A phenylalanine on a short helical stretch, flanked by other hydrophobic side chains, was the landmark of the site studied here. The target was the anthrax toxin lethal factor-related metalloendopeptidase from Paenibacillus larvae, and the binder was a nanobody. All structures were computed, and every verdict on binding was drawn from those models rather than from measurement.

Target sequence: MKLYTLFHEFGHTVDHLLFDNISLEEEFSEIYEEEKDKITIEDYIKIDSEEFFAGIFGYLYSPYPQIREQIQREAPKTCEFIKNLVENYQPDESTEAA

Starting nanobody: QVQLVESGGGSVQAGGSLRLSCAASGSISSFKMMAWFRQAPGKGREGVAVIILGLTFYDAVKGRFTISQDNAKNTLYLQMNSLKPEDTAMYYCAASKPLRLGDGSGSPEEYDYWGQGTQVTVSS

Structure prediction before any mutation:
């Protein structure tokens, strides 16, 4: 639970900071509305599109194969959307070097 | 295969600073995750700092060390300040092409690429 909470919060950072609140954009909101009632893994993340993005990000990249398989089976469009963002992202600007 | 080579280690008095570098033989922008690990004698390897998607994800030493990357130079850095004797360890650079969140501290099992390490020794 603590470990998943960390992943969930990092998912918010990815959404808000790297992708400029993409979970609030119409394309993702439509996927969220389609898939929010198809998942069984957790109820809290169904409450809005931001929580759905962050929660599924954490499950999709979790260390447990059975969890990764479950979330991809239950919310395939959300998982594909997130995977495409991550796989195509390249951090062109470095973080601060001292 | 991409190779990682650490440098910048050495001996320093407590309170001092060192900057470690990890040079990659290929583009580091292809890695979704990069990290510094350390291993003290008789201990397992532990994550020190992790960058995921260019963002600092984990910092075990609470602001004394700063992880950064320079994609133009294909180099990962660890700026180590306010060094203490307990920081004495072999320091390793690690990387993963796929994103794997591991146990939140960047478990070694989540990284496929490793350098050979650079020794840091902090004397009191």
């Amino acid at each position: 639970m603590k470990l998943y909470t960390l992943f969930h919060e990092f998912g918010h950072t990815v959404d808000h900071l790297l992708f400029d609140n993409i979970s609030l954009e119409e394309e993702f909101s439509e996927i969220y509305e389609e898939e929010k009632d198809k998942i069984t893994i957790e109820d809290y993340i169904k409450i809005d599109s931001e929580e759905f993005f962050a929660g599924i990000f954490g499950y999709l990249y979790s260390p447990y194969p059975q969890i990764r398989e479950q979330i991809q089976r239950e919310a395939p469009k959300t998982c594909e959307f997130i995977k495409n963002l991550v796989e195509n992202y390249q951090p062109d600007e470095s973080t601060e070097a001292a | 295969q991409v190779q990682l080579v650490e440098s910048g280690g050495g001996s320093v008095q407590a309170g001092g600073s060192l900057r470690l570098s990890c040079a990659a033989s290929g583009s580091i922008s292809s890695f979704k995750m990069m990290a510094w690990f350390r291993q003290a004698p008789g201990k397992g390897r532990e994550g020190v700092a992790v960058i995921i998607l260019g963002l600092t994800f984990y910092d075990a030493v609470k602001g004394r060390f700063t992880i950064s990357q320079d994609n133009a130079k294909n180099t990962l850095y660890l700026q180590m300040n306010s060094l203490k004797p307990e920081d004495t360890a072999m320091y390793y650079c690690a990387a993963s092409k796929p994103l794997r969140l591991g146990d939140g501290s960047g478990s070694p099992e989540e990284y496929d690429y490793w350098g050979q390490g650079t020794q840091v020794t902090v004397s009191s």

Residues are numbered sequentially along each chain, not by an antibody scheme. In the starting model, the landmark, target Phe10, met Ile52, Leu55 and Phe57 of the binder's CDR2, while neighboring Leu53 lay against target Val14, Leu18, Val86 and Tyr89. From CDR3, Leu99 and Leu101 reached target Tyr61, and Lys32 of CDR1 rested on target Val86 and Glu87. Each design applied one or more swaps to the baseline, meaning the best binder up to that point.

The first design was S29A, and its predicted outcome for engagement of the target was no real change. Binder Ser29, in CDR1, had only grazed target Gln90 and Pro91, whereas alanine settled against Pro91. A methyl group suits a proline ring, but probably buried too little surface to matter. The starting nanobody remained the baseline.

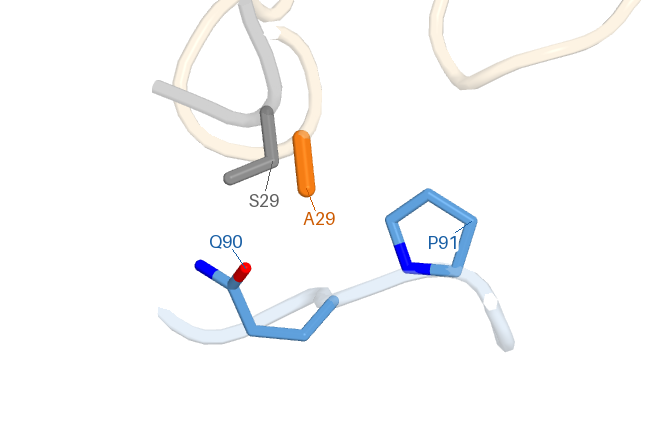
S29A beside target Gln90 and Pro91, with the old side chain gray, the new one orange and target residues blue. These views use one predicted model apiece and draw its polar contacts as dashes; the text goes by what most predictions agree on, which may be fewer bonds.

The swap G54R amounted to a large downgrade in predicted binding. Binder Gly54 had made no lasting contact with the target, yet with arginine there the complex could not be modelled reliably. Wedged between Leu53 and Leu55 in CDR2, this position may have needed glycine's small size or backbone freedom.

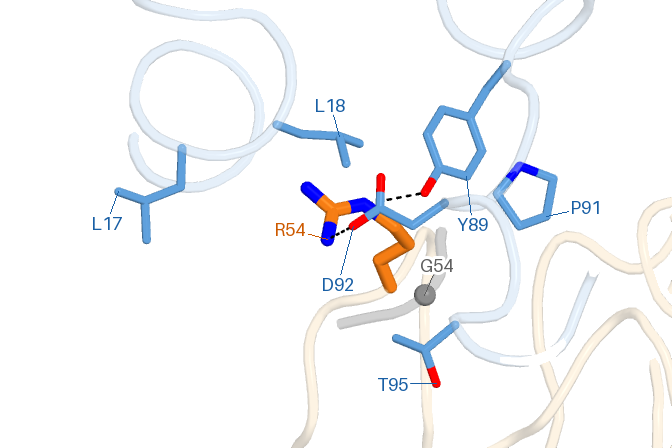
G54R near target Leu17, Leu18, Tyr89 and Pro91.

With F57Y in place, predicted binding was stronger than for the baseline. In CDR2, the binder's phenylalanine had touched target Leu6, Phe7 and Phe10, and tyrosine kept Leu6 and Phe10. Elsewhere, binder Leu99 lost target Val86, while binder Arg100 came to rest on target Pro63 and Arg68, despite the like charge of the latter. The gain may have reflected a small resettling of the interface, though the contacts gave no clear cause. This design became the baseline.

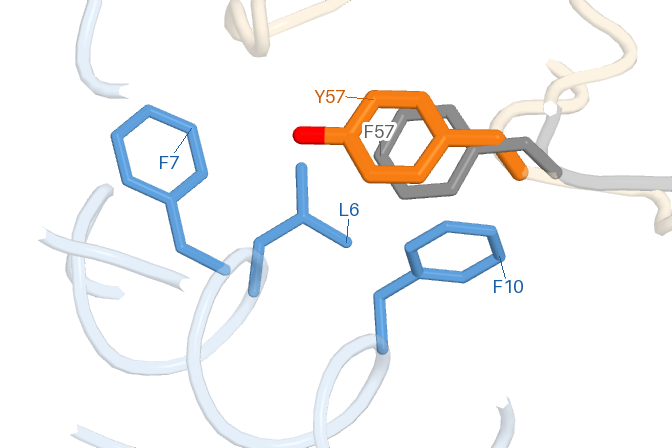
F57Y with target Leu6, Phe7 and Phe10.

For S29W+D59E+G102T, the computed outcome was an improvement. Binder Trp29 lay against target Pro91, which serine had merely brushed. Glu59 in CDR2, like the aspartate before it, found no stable partner, and Thr102 in CDR3 skimmed target Leu3, Leu6 and Phe7 much as glycine had. An indole ring against proline is a favorable pairing and a plausible explanation, but no swap was tested separately. All three were carried into the new baseline.

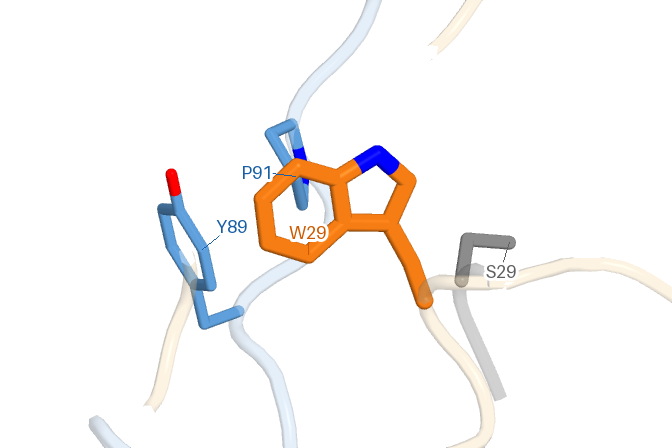
S29W beside target Tyr89 and Pro91.

The design W29N+L55D+L101F ranked as a severe downgrade to modelled binding and gave no dependable complex. In the baseline, binder Leu55 covered target Phe10, Thr13 and Val14. Binder Leu101 nestled among target Phe7, Phe10, Phe57, Gly58 and Tyr61, with a backbone-to-backbone hydrogen bond to Tyr61. Burying aspartate on the first patch would be costly, but the design also enlarged residue 101 and removed the ring from target Pro91, so the cause was not isolated.

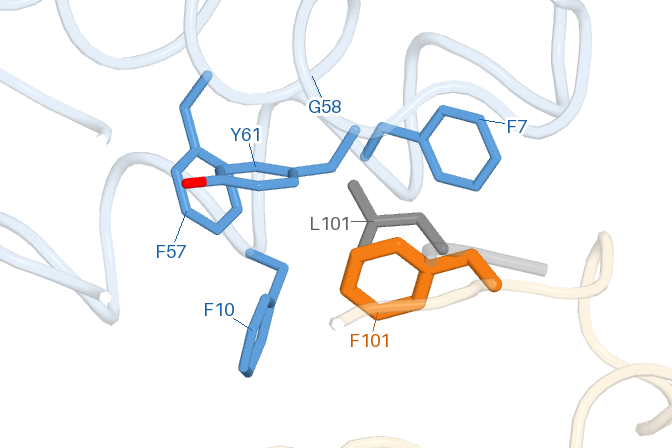
L101F laid onto the baseline's pose, among target Phe7, Phe10, Phe57, Gly58 and Tyr61.

With W29D+L55W+Y57S, binding was predicted to be far weaker than the baseline's, and the nanobody's placement became uncertain. Small polar residues replaced the binder rings that had met target Pro91, Leu6 and Phe10, while a bulky indole replaced Leu55. Lost hydrophobic cover and crowding near target Phe10 could both have contributed.

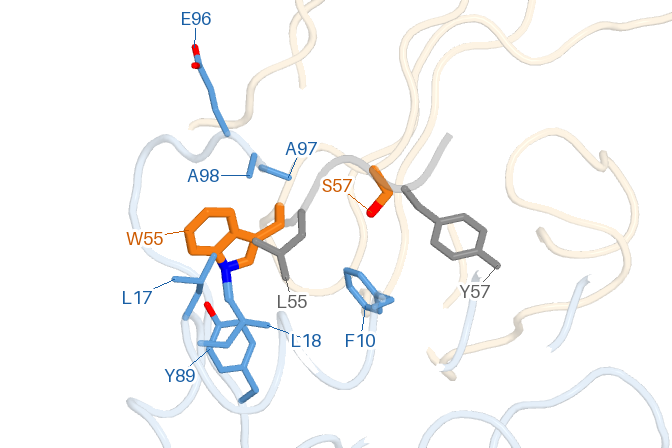
L55W+Y57S with target Phe10, Leu17, Leu18 and Tyr89.

The predicted outcome of L53T was a heavy loss. Binder Leu53 had occupied a hydrophobic patch formed by target Val14, Leu18 and Val86, and without it no trustworthy arrangement emerged. Threonine is shorter, branches close to the backbone and carries a hydroxyl, so it probably underfilled the patch while bringing a polar group into nonpolar surroundings.

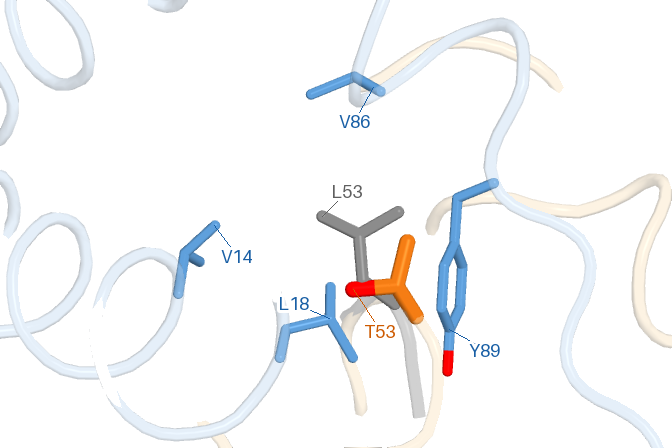
L53T laid onto the baseline's pose, with target Val14, Leu18, Val86 and Tyr89.

The swap L101I counted as a major downgrade to expected binding. Isoleucine still reached target Phe7, Phe57 and Tyr61, but lost Phe10, Gly58 and the backbone hydrogen bond to Tyr61. Leucine and isoleucine are isomers of similar hydrophobicity, so the result pointed to shape: a branch at the beta carbon apparently suited this aromatic pocket poorly.

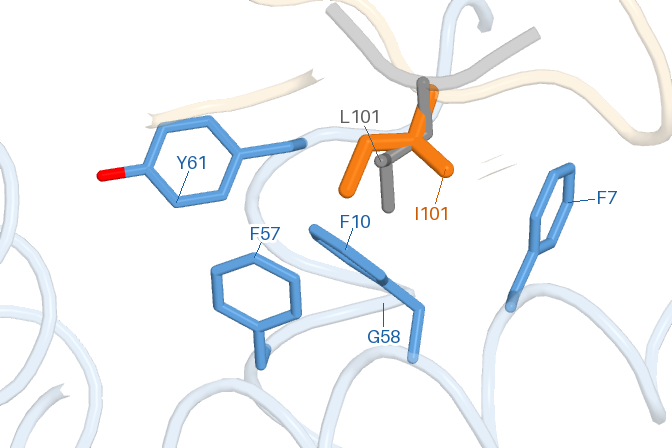
L101I among target Phe7, Phe10, Phe57, Gly58 and Tyr61.

With L99F+L101I+D103E in CDR3, modelled binding was much weaker than for the baseline. Binder Phe99 added target Phe57 and Val86 to leucine's contact with Tyr61, and Glu103 leaned on target Leu3, which aspartate had only grazed. Ile101 this time kept Phe10 and the hydrogen bond, although it again missed Gly58. The added contacts did not rescue the isoleucine variant, which suggested that a missing hydrogen bond was not its only problem.

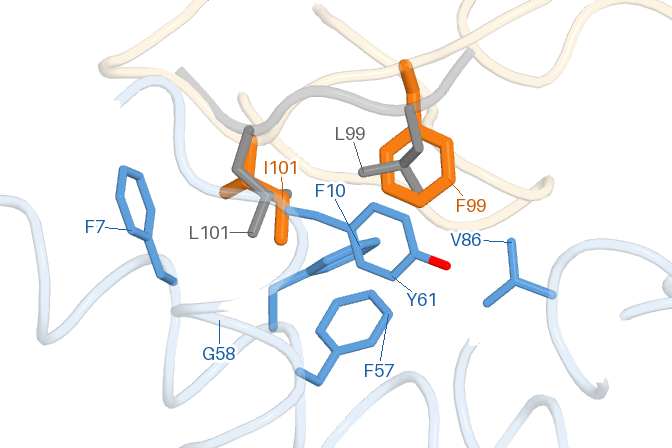
L99F+L101I with target Phe7, Phe10, Phe57, Tyr61 and Val86.

For W29K+K32V+L55S, the computed outcome was a steep loss, with no credible model of the complex. The swaps replaced the binder's ring on target Pro91, shortened the CDR1 side chain that had reached target Val86, and put serine where leucine had covered target Phe10, Thr13 and Val14. Each could have given up nonpolar contact, so their shares of the loss were unknown.

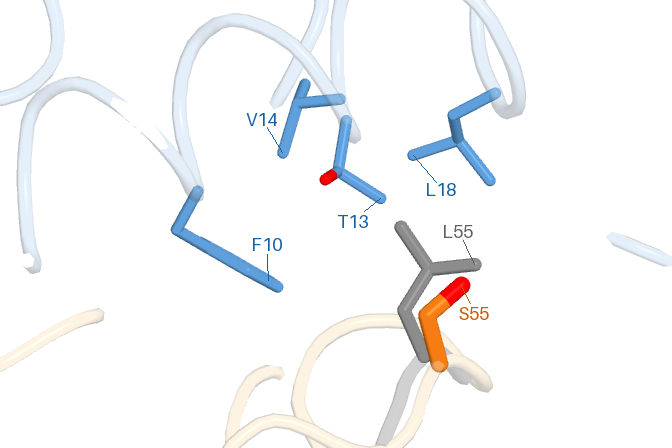
L55S laid onto the baseline's pose, with target Phe10, Thr13, Val14 and Leu18.

The swap I52P was a large downgrade to predicted binding and left the binding mode unresolved. Binder Ile52 had pressed against target Phe10. Proline has less reach, lacks an amide hydrogen and restricts the backbone, so it may have distorted the stretch of CDR2 that presented Leu53 and Leu55.

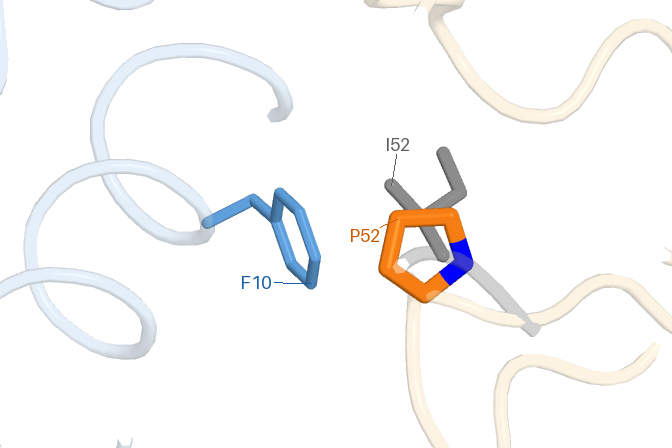
I52P laid onto the baseline's pose, beside target Phe10.

With Y57F+L99Y+T102F in place, expected binding fell far below the baseline's, and the nanobody could not be positioned with confidence. Phenylalanine at binder position 57 had already supported a complex in the starting design. Suspicion therefore fell more on the new CDR3 rings, which might have crowded target Tyr61 at position 99, or target Leu3, Leu6 and Phe7 at position 102.

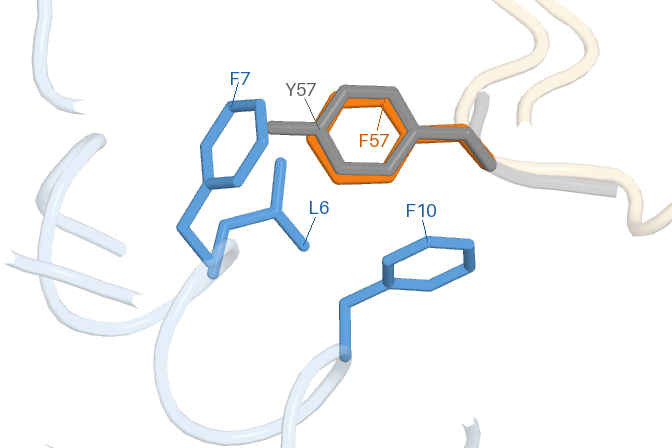
Y57F with target Leu6, Phe7 and Phe10.

The predicted outcome of I52V+R100D+L101F was a large loss. Binder Val52 still met target Phe10, Phe101 kept the hydrogen bond but lost target Gly58, and Leu53 gained target Tyr89. Asp100 removed the like-charge pairing with target Arg68, yet only brushed that residue and Pro63, where arginine had lain against both. Arginine's long side chain may have been worth more than a complementary charge, though the accompanying swaps left this open.

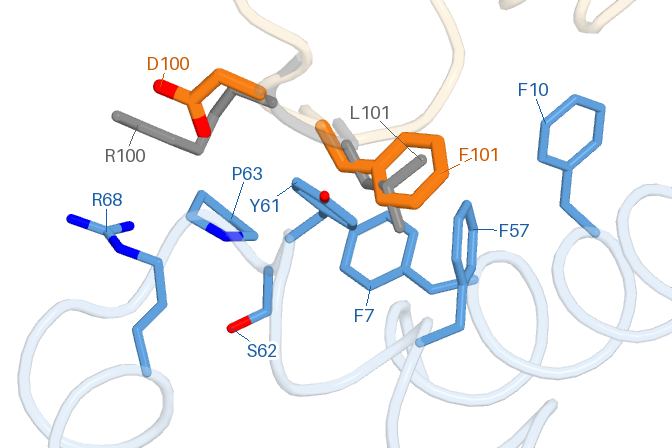
R100D+L101F with target Phe7, Phe10, Tyr61, Pro63 and Arg68.

On its own, L101F was a downgrade to modelled binding. Phenylalanine retained all of leucine's partners, target Phe7, Phe10, Phe57, Gly58 and Tyr61, along with the backbone hydrogen bond. The contacts thus did not explain the decline. Together with the isoleucine result, it suggested a pocket closely matched to leucine's shape.

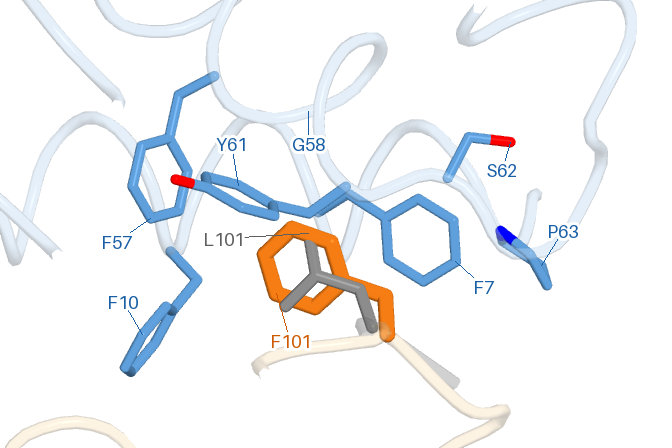
L101F among target Phe7, Phe10, Phe57, Gly58 and Tyr61.

With L53V in place, predicted binding was weaker than for the baseline. Valine kept target Leu18 but no longer reached Val14 or Val86, and binder Lys32 also lost Val86. The decline was milder than with the similarly shaped threonine, implying that this position needed both length and nonpolar character.

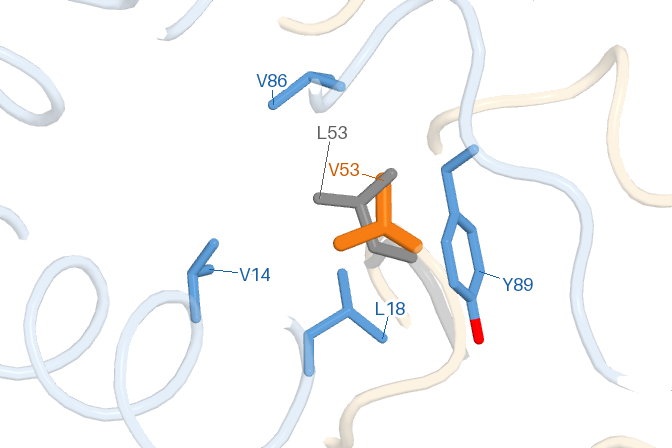
L53V with target Val14, Leu18, Val86 and Tyr89.

For L53V+L55I+R100V, the modelled outcome was a severe loss, and no reliable complex was found. Valine at binder position 53 had already been unfavorable alone. The further decline probably came from reshaping residue 55 over target Phe10, Thr13 and Val14, from shortening residue 100 beside target Pro63 and Arg68, or from both.

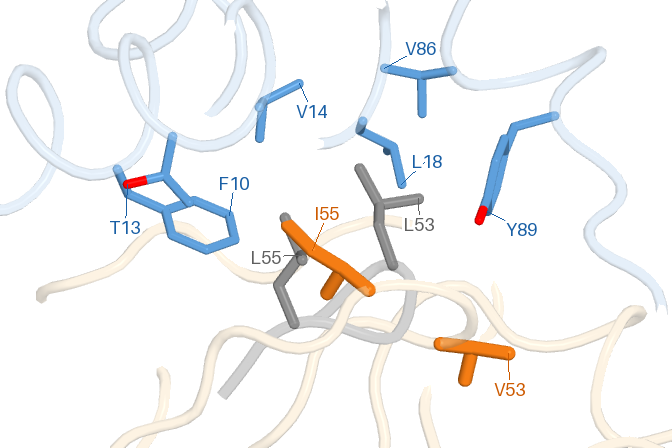
L53V+L55I laid onto the baseline's pose, with target Phe10, Thr13, Val14, Leu18 and Val86.

The design K32R+L53R+L101F amounted to a sharp downgrade in expected binding, with no convincing placement on the target. Arginine at binder position 32 preserved the charge beside target Val86, but at position 53 it introduced one into the patch of target Val14, Leu18 and Val86. That was a likely liability, added to the known cost of binder Phe101.

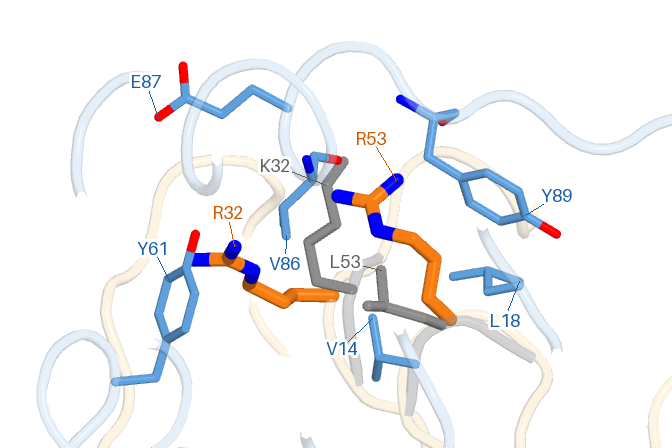
K32R+L53R laid onto the baseline's pose, with target Val14, Leu18, Val86 and Glu87.

With L53I+Y57P+R100T, computed binding was far weaker than the baseline's, and the model of the complex was again unreliable. The design moved the branch point of binder residue 53, exchanged the ring facing target Leu6 and Phe10 for a backbone-constraining proline, and shortened the side chain that had reached target Pro63 and Arg68. Any of these could have been responsible.

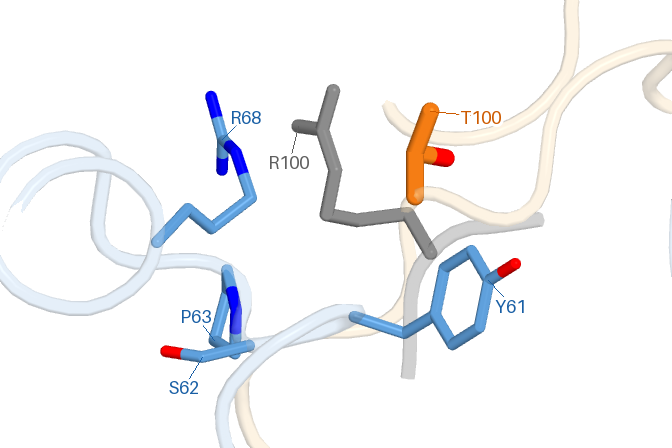
R100T laid onto the baseline's pose, with target Tyr61, Ser62, Pro63 and Arg68.

The best design overall was therefore the fourth, carrying S29W+F57Y+D59E+G102T. It was predicted to bind far better than the starting nanobody, and its interface was modelled with confidence.

Final nanobody: QVQLVESGGGSVQAGGSLRLSCAASGSIWSFKMMAWFRQAPGKGREGVAVIILGLTYYEAVKGRFTISQDNAKNTLYLQMNSLKPEDTAMYYCAASKPLRLTDGSGSPEEYDYWGQGTQVTVSS

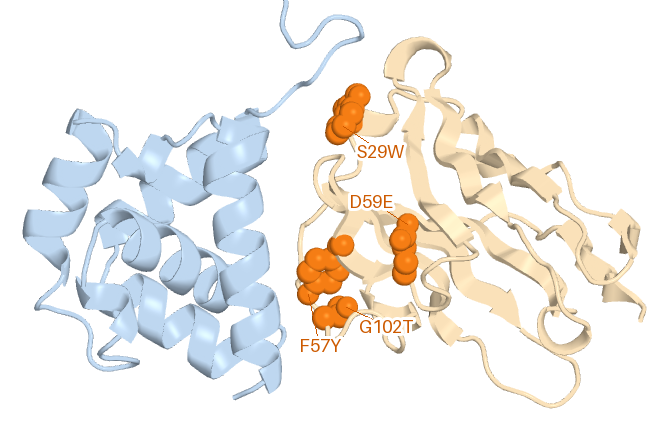
The final complex, with the target pale blue, the binder pale orange and the side chains that differ from the start as orange spheres.

The predictions favored a binder that covered this hydrophobic site with closely fitting side chains. Leucine was preferred at binder position 101, in the aromatic pocket where its backbone bonded to target Tyr61, and at position 53, against target Val14, Leu18 and Val86. Around target Phe10, the best arrangement was Ile52, Leu55 and Tyr57, with glycine retained at position 54. Support for Trp29 on target Pro91, Lys32 on Val86, Leu99 on Tyr61 and Arg100 along Pro63 and Arg68 was less direct, as it was for Leu55, because these residues were introduced or replaced only in combined swaps.

The models argued against beta-branched residues at binder positions 53 and 101, phenylalanine at 101, arginine at 54 and proline at 52. Designs with polar or charged residues in place of the CDR2 leucines also fared badly. Extra bulk or additional contacts did not by themselves improve predicted binding, which appeared to depend above all on side-chain shape.